A minibinder against an insect Spaetzle domain

The starting design is a 70-residue helical minibinder that lays its fourth helix across strands and loops of a Spaetzle domain-containing protein from Neoptera. All structures and binding outcomes here are computed, not measured.

Target: MQNTKRNLLNGGNAVNQTNFSHSRVKRQNALSGQTLCETTSSFIMPRAALNNKGNWMYVVNMPELDNRYTQLVKSETCSSTQCNGLCSLPAGYTSRCEQKYVQKRLVALEGGGNQLYTDVFWIPSCCICTITTN

Starting binder: MNEIDRFFKNSKKGKYRPLAEKIYEEALKKKSKKEQVEVIRRALDKYVKSLYLRLLFFQIIFMAVEEANQ

Predicted starting complex, target first:
């Protein structure tokens, strides 16, 4: 997340048509199914990231050069560490929101290599309320 | 320390470092991101024949330019 700062093309143009009072579109599913852990979702174009083996790799994302060199990835991060209070827990139990990850295949640039290759990266996806004993 | 320095510190591609630094310096002379991108693209197209290397060096140089612009 922090490695995908403002210098990557994010949704920096988001202030466009939201000047109107019709926000119904962005929130119309908020009440259709309530989860215990909210996520903040964004599409990111990482320029570099740690692969699933812990190695730092450049990821091909150069929209400034050519739109064909883009790999948009949906990232879903936990908004809070606390599950919402829809259910009380018995004494001796606690709950917390845990960040989950999925593997995504992205085209990467190995600095010591001579060709593009597909590598695997852990991307934040889903947030699960986990219950444990004190 | 910028991304050019970080990449070339442990790189087997060290012969390209002077080129990358020159392109970086020329790009920083431009006022807009669009102009900076064009400087980098043109220079890499002229001096680097491998598509892989052009993409790799574009990424490294542009990241360094973005760091400098912050």
């Amino acid at each position: 997340m922090q490695n995908t700062k403002r210098n990557l093309l994010n949704g920096g143009n988001a202030v466009n048509q939201t000047n109107f009072s019709h926000s119904r579109v962005k929130r119309q599913n908020a009440l259709s199914g309530q989860t215990l852990c909210e996520t903040t979702s964004s599409f990111i174009m990482p320029r570099a990231a740690l692969n699933n083996k812990g190695n730092w790799m450049y990821v091909v994302n150069m929209p400034e050069l050519d739109n064909r060199y883009t790999q948009l990835v949906k990232s879903e991060t936990c908004s809070s560490t606390q599950c919402n209070g829809l259910c009380s827990l018995p004494a001796g139990y606690t709950s917390r929101c845990e960040q989950k990850y999925v593997q995504k295949r992205l085209v990467a640039l190995e600095g010591g290599g001579n060709q593009l290759y597909t590598d695997v990266f852990w991307i934040p996806s889903c947030c699960i309320c986990t219950i444990t004993t004190n | 320390m910028n991304e050019i320095d970080r990449f070339f510190k442990n790189s087997k591609k060290g012969k390209y470092r002077p080129l990358a630094e020159k392109i970086y310096e020329e790009a920083l002379k431009k006022k807009s991101k669009k102009e900076q991108v064009e400087v980098i693209r043109r220079a890499l197209d002229k001096y680097v024949k491998s598509l892989y290397l052009r993409l790799l060096f574009f990424q490294i140089i542009f990241m360094a330019v973005e760091e400098a612009n912050q």

On the binder's helix 4, Leu56, Ile60 and Met63 gather around target Tyr58, a strand residue, joined by Glu3 and Phe7 from helix 1. Binder Gln59 hydrogen bonds to the backbone of target Arg47 and Val59. Binder Leu55, Phe58 and Phe62 meet the target loop carrying Met62, Glu64 and Leu65, while binder Lys13 and Tyr52 reach the glycine-rich loop around target Gly113. Each step is compared with the best design so far, which we call the reference.

The likely effect of the first step, Leu55→Phe + Phe62→Leu, is weaker predicted binding. The new ring at 55 reaches further, to target Leu65 and Leu109, but binder Tyr52 comes off target Leu116, and Leu62 gives up the old ring's packing against target Arg47. The extra reach apparently does not pay for those losses.

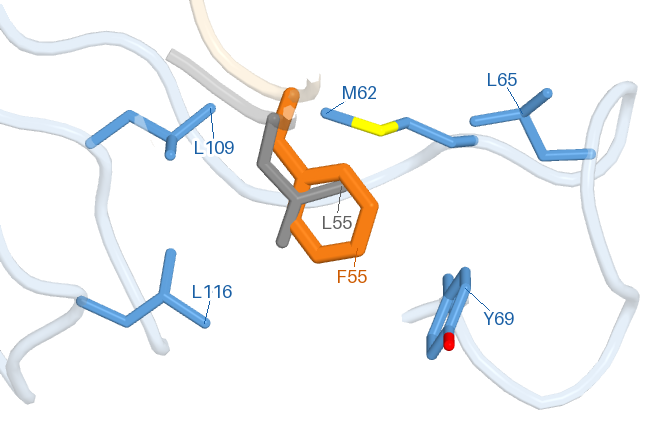
Leu55→Phe among target Met62, Leu65, Tyr69, Leu109 and Leu116, with the old side chain gray, the new one orange and target residues blue. Each close-up shows one of several predicted models, with close polar atoms joined by dashes; the text counts only contacts that most of the models share.

In silico, Lys13→Leu + Val37→Leu + Gln59→Ile should lower affinity sharply. The binder can no longer be placed reliably, so there are no new contacts to read. Lys13 and Gln59 both hydrogen bond to target backbone in the reference, which aliphatic side chains cannot do, and that is a plausible cause.

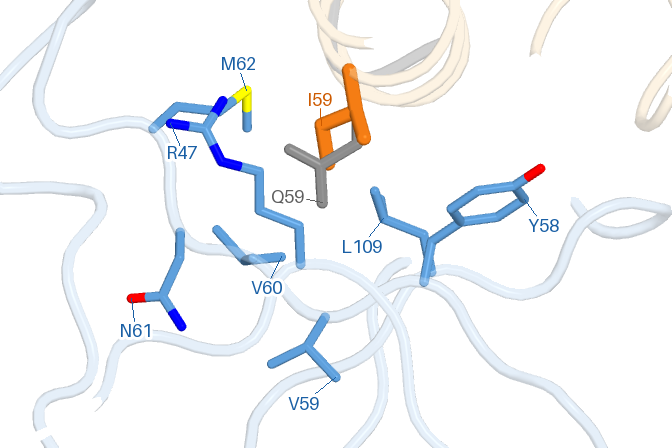
Gln59→Ile with target Arg47, Tyr58, Val59, Asn61 and Met62.

Introduced into the reference, Val37→Ile + Ile60→Val + Phe62→Tyr produces a predicted loss in binding. Each residue keeps its target partners: Glu64 for 37, Tyr58 for 60, and Arg47 and Glu64 for 62. Binder Leu56 slips off target Gly111, but the contacts otherwise explain little.

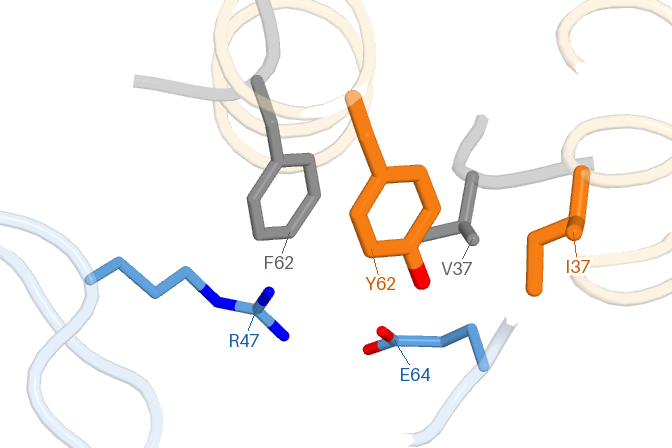
Phe62→Tyr and Val37→Ile beside target Arg47 and Glu64.

The likely effect of Leu51→Asn + Phe58→Tyr is stronger predicted binding, and this becomes the reference. Binder Tyr58 still lies against target Met62 and Leu65 and adds packing and a hydrogen bond to Glu64. A phenol suits such a mix of greasy and acidic neighbors. Binder Gln59 gains hydrogen bonds to target Arg47 and the Asn61 backbone, while binder Glu66 loses its salt bridge to that arginine. Residue 51 goes from grazing target Tyr69 to having no regular partner, so the tyrosine is the more obvious explanation, though the mutations are not separated.

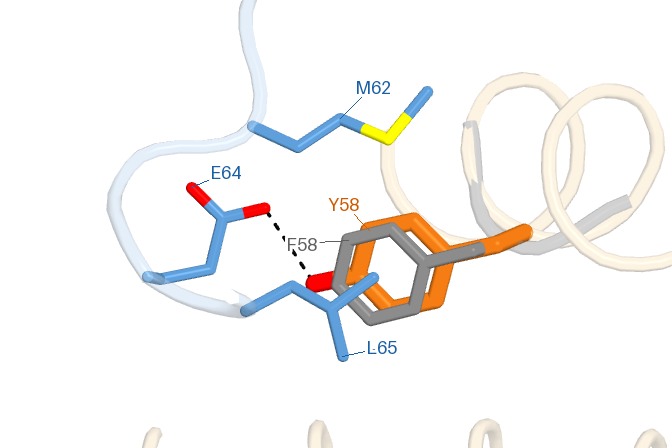
Phe58→Tyr against target Met62, Glu64 and Leu65.

In silico, Leu56→Ser + Phe62→Tyr should lower affinity greatly. Leu56 rests on target Tyr58 and Gly111, whereas serine only brushes target Leu109 and Gly113, and binder Phe7 and Lys13 also let go of Gly111. Tyr62 keeps the old ring's partners, so I suspect the missing hydrophobic bulk at 56.

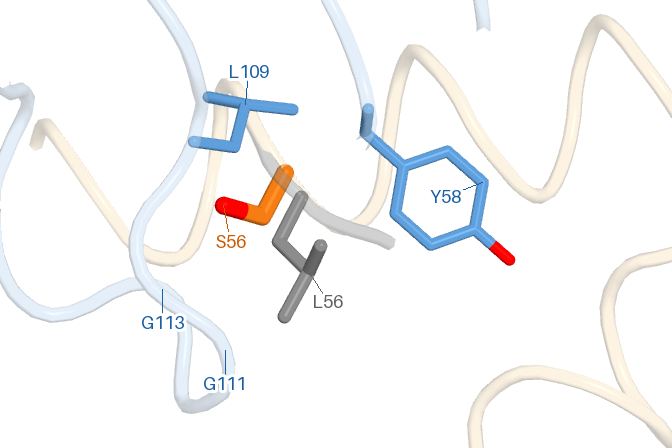
Leu56→Ser near target Tyr58, Leu109, Gly111 and Gly113.

Introduced into the reference, Tyr52→Ser + Gln59→Glu + Phe62→Tyr produces little net change in predicted binding and is not kept. Ser52 exchanges most of the ring's broad packing for hydrogen bonds to the backbone of target Gly113 and Asn114. Glu59 loses the amide's backbone hydrogen bonds but forms a salt bridge with target Arg47. The new polar contacts may roughly offset the losses.

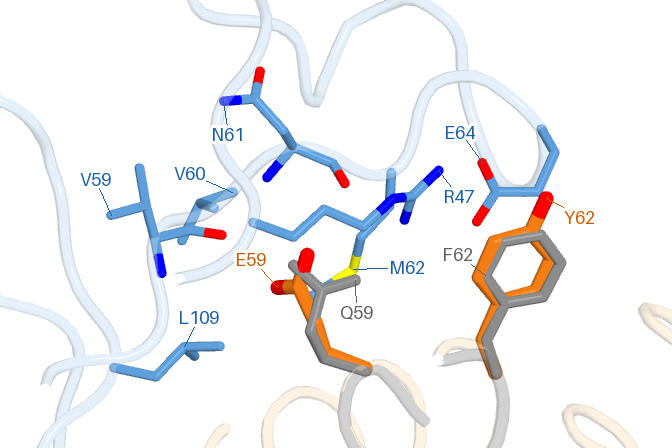
Gln59→Glu and Phe62→Tyr with target Arg47, Val59, Asn61, Met62 and Glu64.

The likely effect of Glu3→Asp + Phe7→Met + Lys13→Arg is that modelled binding weakens. Arg13 engages more of the target's glycine-rich loop, but the shorter Asp3 loses the hydrogen bond to target Tyr58, and binder Met7 and Leu56 both lie clear of that ring. Uncovering it seems to cost more than the loop contacts return.

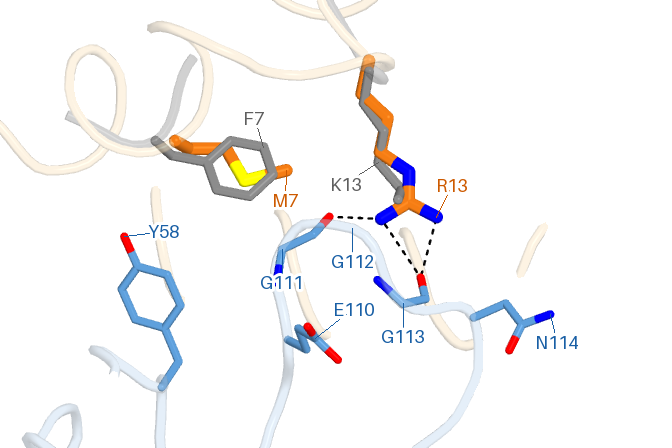
Lys13→Arg and Phe7→Met with target Tyr58 and Glu110 through Asn114, the old binder overlaid on the new pose.

In silico, Ser50→Asn + Leu56→Ser + Gln59→Met should reduce affinity by a wide margin. Asn50 only skims target Asn114. Ser56 finds a hydrogen bond to the backbone of target Gly113 but leaves target Tyr58. Met59 settles against target Val60, Met62 and Leu109 with none of glutamine's hydrogen bonds. Helix 4 thus seems to lose a hydrophobic anchor and a polar one together.

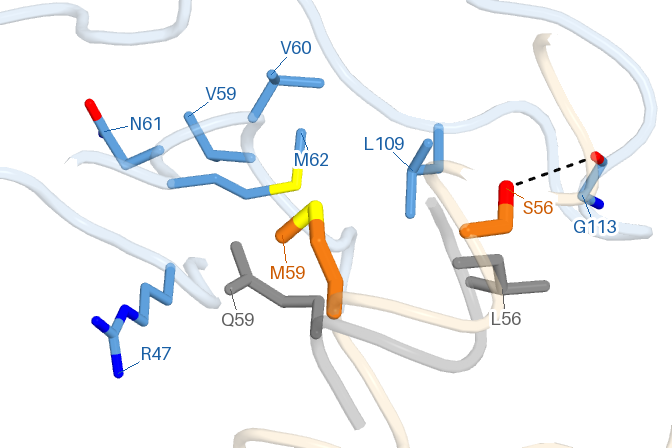
Gln59→Met and Leu56→Ser with target Arg47, Val60, Met62, Leu109 and Gly113.

Introduced into the reference, Arg41→Lys + Asn51→Pro + Ile60→Val produces a predicted gain in binding, and all three mutations carry forward. Lys41 still meets target Leu65, Val60 still meets target Tyr58, and residue 51 remains without a regular partner. The changes lie elsewhere: binder Leu53 gains a main-chain hydrogen bond with target Gly113, binder Leu55 takes over from Tyr52 on target Leu109, and binder Lys13 trades its bond to target Gly111 for packing on Gly112. Proline often suits the start of a helix and may steady helix 4, but no mutation here can be credited alone.

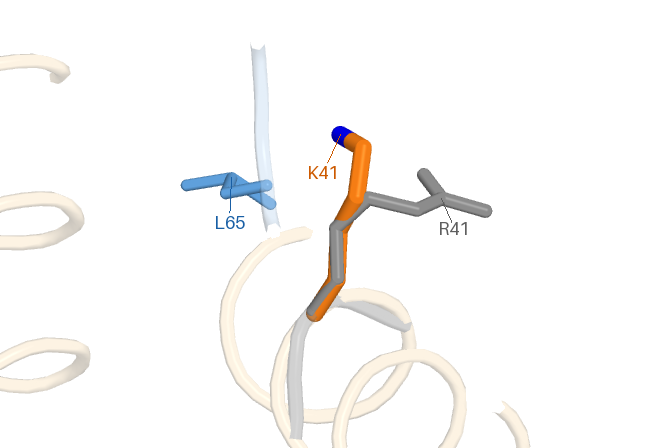
Arg41→Lys beside target Leu65, the old binder overlaid on the new pose.

The likely effect of Tyr52→Gln + Leu53→Met + Phe62→Val is much weaker predicted binding. Tyr52 spans target Asn114, Gln115 and Leu116, while glutamine retains only Asn114. Met53 loses the main-chain bond to target Gly113, and Val62 touches target Arg47 but no longer Glu64. The helix appears to loosen at both ends of its footprint.

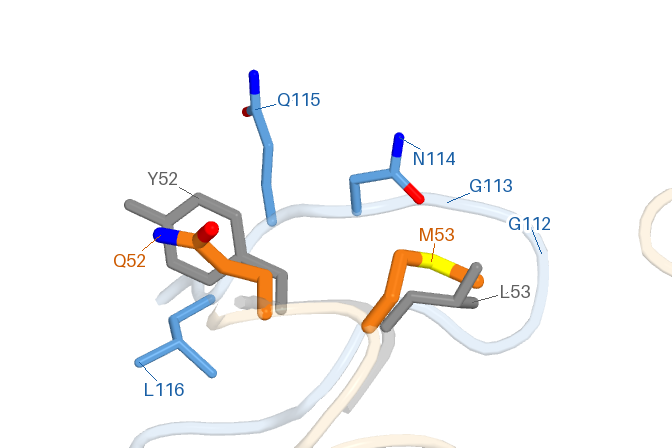
Tyr52→Gln and Leu53→Met along target Gly112 through Leu116.

In silico, Leu56→Ser + Phe62→Tyr should lower affinity steeply in this newer reference too. Ser56 hydrogen bonds to the backbone of target Gly113 but abandons leucine's seat on target Tyr58, Leu109 and Gly111. This time Tyr62 also leaves target Arg47, and binder Gln59 loses part of its hold there. A small polar residue looks a poor substitute for the packing at 56.

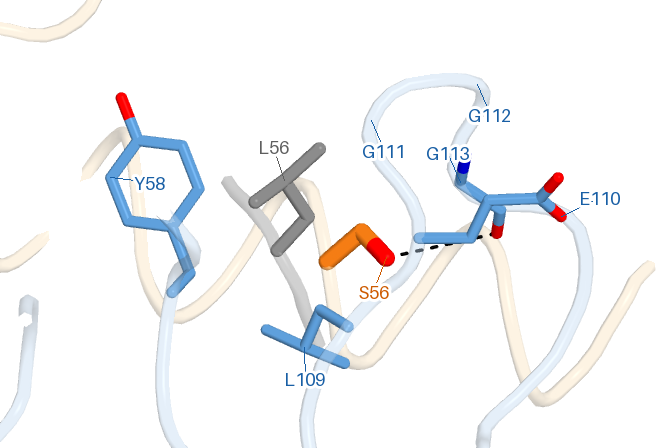
Leu56→Ser with target Tyr58 and Leu109 through Gly113.

Introduced into the reference, Gln59→Met + Met63→Tyr produces a large loss in computed binding. Methionine is about glutamine's size but cannot reproduce its hydrogen bonds to target Arg47, Val59 and Asn61. Tyr63 keeps target Arg47 but loses target Ala48 and Tyr58, perhaps because a rigid ring fits less readily than a flexible chain. The bond from binder Tyr58 to target Glu64 also goes.

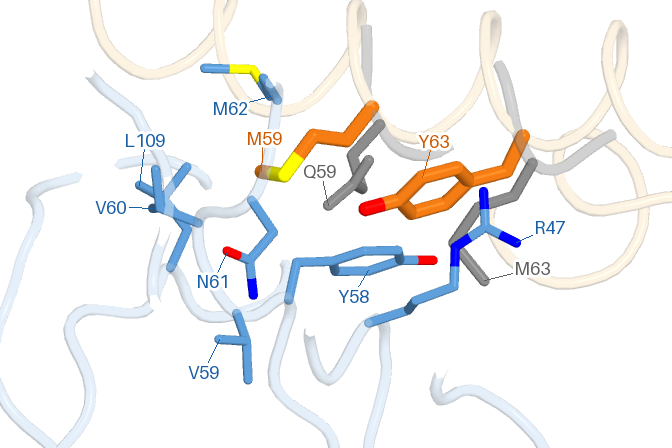
Gln59→Met and Met63→Tyr with target Arg47 and Tyr58 through Met62.

The likely effect of the binder mutations Tyr58→Gln + Phe62→Glu is weaker predicted binding. Gln58 stays on target Met62 and Leu65, and Glu62 forms a salt bridge with target Arg47, but neither contacts target Glu64 as the rings do. Binder Gln59 also loses its bond to target Asn61. The charge pair seems insufficient compensation.

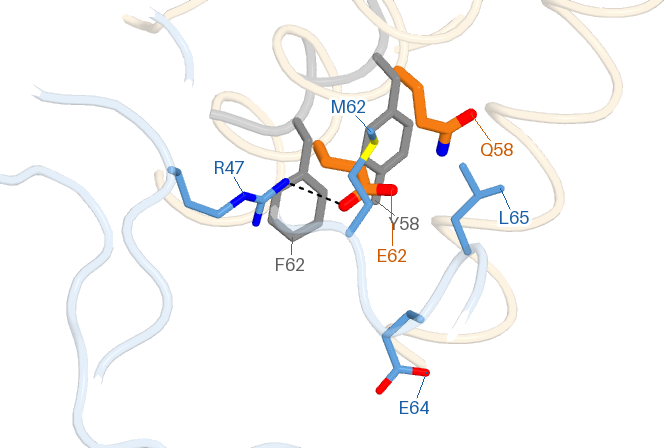
Binder Tyr58→Gln and Phe62→Glu with target Arg47, Met62, Glu64 and Leu65.

In silico, Glu3→Lys + Phe7→Leu should cut affinity severely. In the current reference, Glu3 hydrogen bonds to target Tyr58 and forms a salt bridge with target Arg6. Lysine does neither, and its charge is ill suited to an arginine neighbor. Leu7 also loses the phenylalanine's contact with target Tyr58, so helix 1 largely releases that ring.

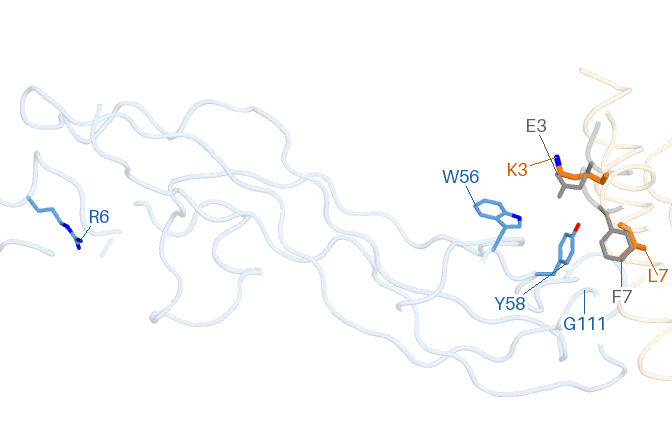
Glu3→Lys and Phe7→Leu near target Arg6, Trp56, Tyr58 and Gly111.

Introduced into the reference, Met1→Ser + Arg6→Glu + Leu56→Trp produces a large predicted loss in binding, with no trustworthy placement of the binder. Met1 has no regular target partner, and binder Arg6 lies against the target's own Arg6, where an acid might relieve repulsion. Tryptophan may be too bulky for the space by target Tyr58, Leu109 and Gly111, but without contacts that is conjecture.

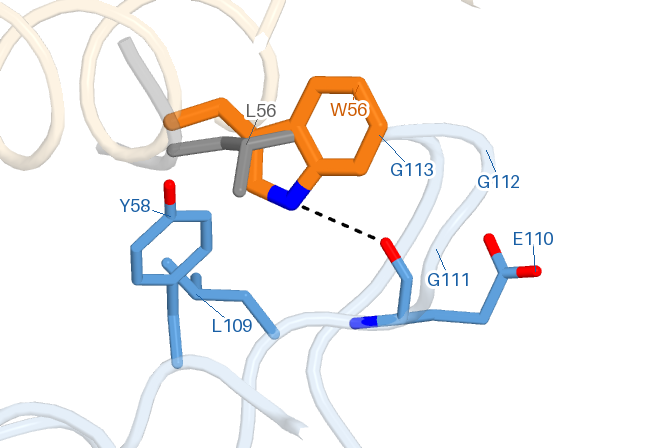
Leu56→Trp with target Tyr58 and Leu109 through Gly113.

The likely effect of Glu3→Asp + Val37→Leu + Phe62→Leu is far weaker modelled binding. Asp3 keeps the charge yet loses both the salt bridge to target Arg6 and the hydrogen bond to target Tyr58, suggesting that reach matters. Leu37 stays on target Glu64, but binder Leu62 and Tyr58 both come away from it, and Leu62 only grazes target Arg47.

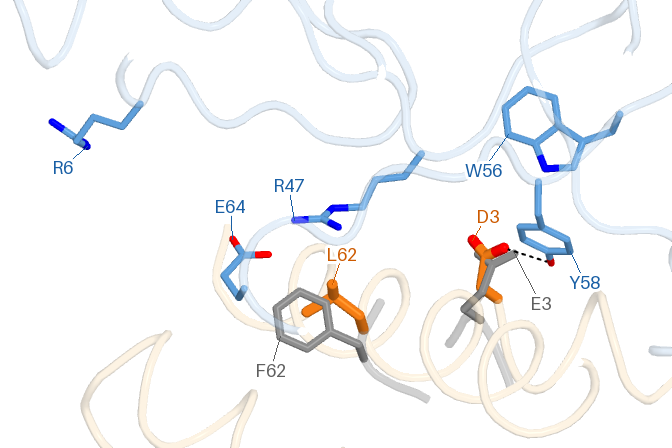
Glu3→Asp and Phe62→Leu with target Arg6, Arg47, Trp56, Tyr58 and Glu64.

In silico, binder Tyr58→Gln + Phe62→Leu should lower affinity greatly. Gln58 again loses the packing and hydrogen bond to target Glu64, and Leu62 scarcely reaches that residue or target Arg47. Binder Lys33 picks up a salt bridge to Glu64, but also comes near the like charge of Arg47. The two rings seem to cover this patch much better.

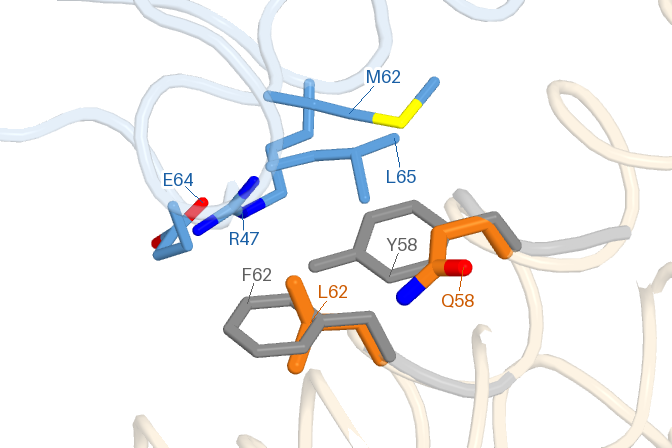
Binder Tyr58→Gln and Phe62→Leu with target Arg47, Met62, Glu64 and Leu65.

Introduced into the reference, Lys41→His + Leu53→Ile + Phe62→Ser produces a loss in predicted binding. His41 holds on to target Leu65. Ile53 still touches target Gly113 but lacks the main-chain hydrogen bond. Ser62 hydrogen bonds to target Arg47, which probably does not replace a ring lying across both that arginine and target Glu64.

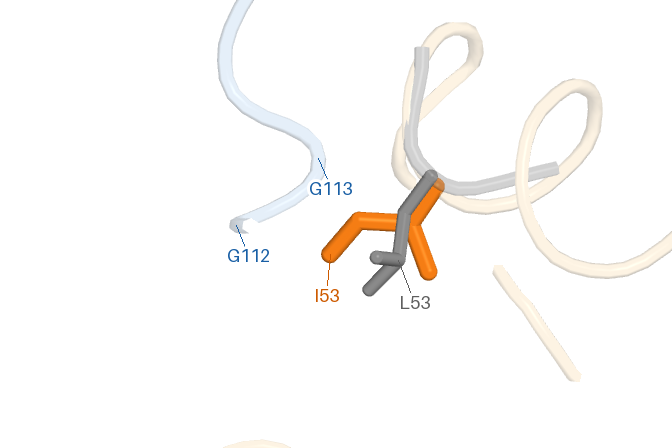
Leu53→Ile beside target Gly112 and Gly113.

The likely effect of Leu53→Met + Phe62→Met is that computed binding gets weaker. Met53 loses the main-chain bond and hardly meets target Gly113, while Met62 makes only glancing contact with target Arg47 and Glu64. Both replacements are hydrophobic, so shape appears to matter as well.

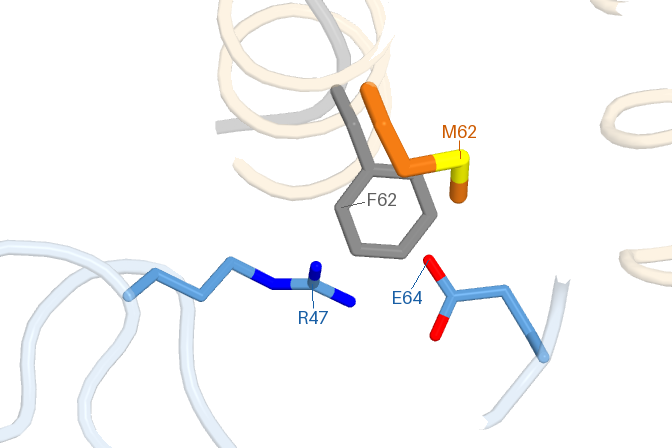
Phe62→Met beside target Arg47 and Glu64.

The best design overall comes from the ninth step and differs from the start by Arg41→Lys + Leu51→Pro + Phe58→Tyr + Ile60→Val. It is predicted to bind far better than the starting design, with a confidently modelled interface.

Final binder: MNEIDRFFKNSKKGKYRPLAEKIYEEALKKKSKKEQVEVIKRALDKYVKSPYLRLLFYQVIFMAVEEANQ

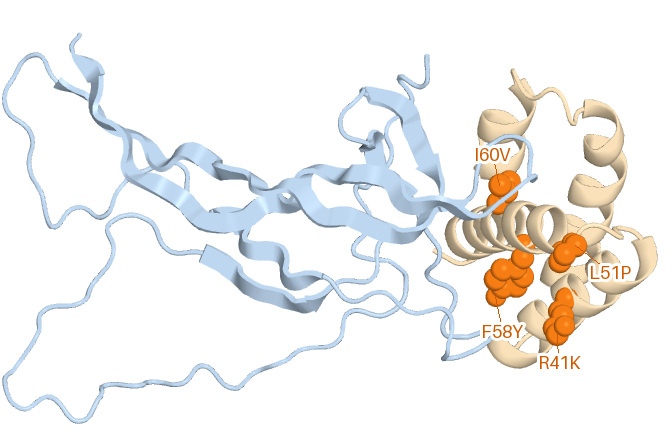
The whole final complex, target pale blue and binder pale orange, with side chains that differ from the start as orange spheres.

The predictions favor a binder that surrounds target Tyr58 and holds the neighboring loops, although mutations always come in groups here, so each position's preference is an inference. Around that ring, the binder does best with a long acidic side chain at 3, an aromatic at 7, leucine at 56 and moderately sized hydrophobic residues at 60 and 63. At binder position 59 the predictions favor glutamine, whose amide can both donate and accept hydrogen bonds along the target backbone. Glutamate is tolerated there in one combination.

Over target Arg47 and Glu64, the favored binder residues are aromatic: tyrosine at 58 and phenylalanine at 62. Near the glycine-rich loop, the favored arrangement is binder Pro51 starting the helix, Leu53 with its backbone bonded to target Gly113, and Leu55 against target Leu109. Binder Tyr52 gives broad packing, though serine is tolerated in the same combination as Glu59. Binder Val37 and Lys41 back up the contact with target Glu64 and Leu65.

The predictions argue against shortening or reversing the acid at binder position 3, serine or tryptophan at 56, hydrophobic replacements at 59, and removing the rings at 58 and 62. An added salt bridge or hydrogen bond seldom makes up for the packing and backbone contacts surrendered to get it.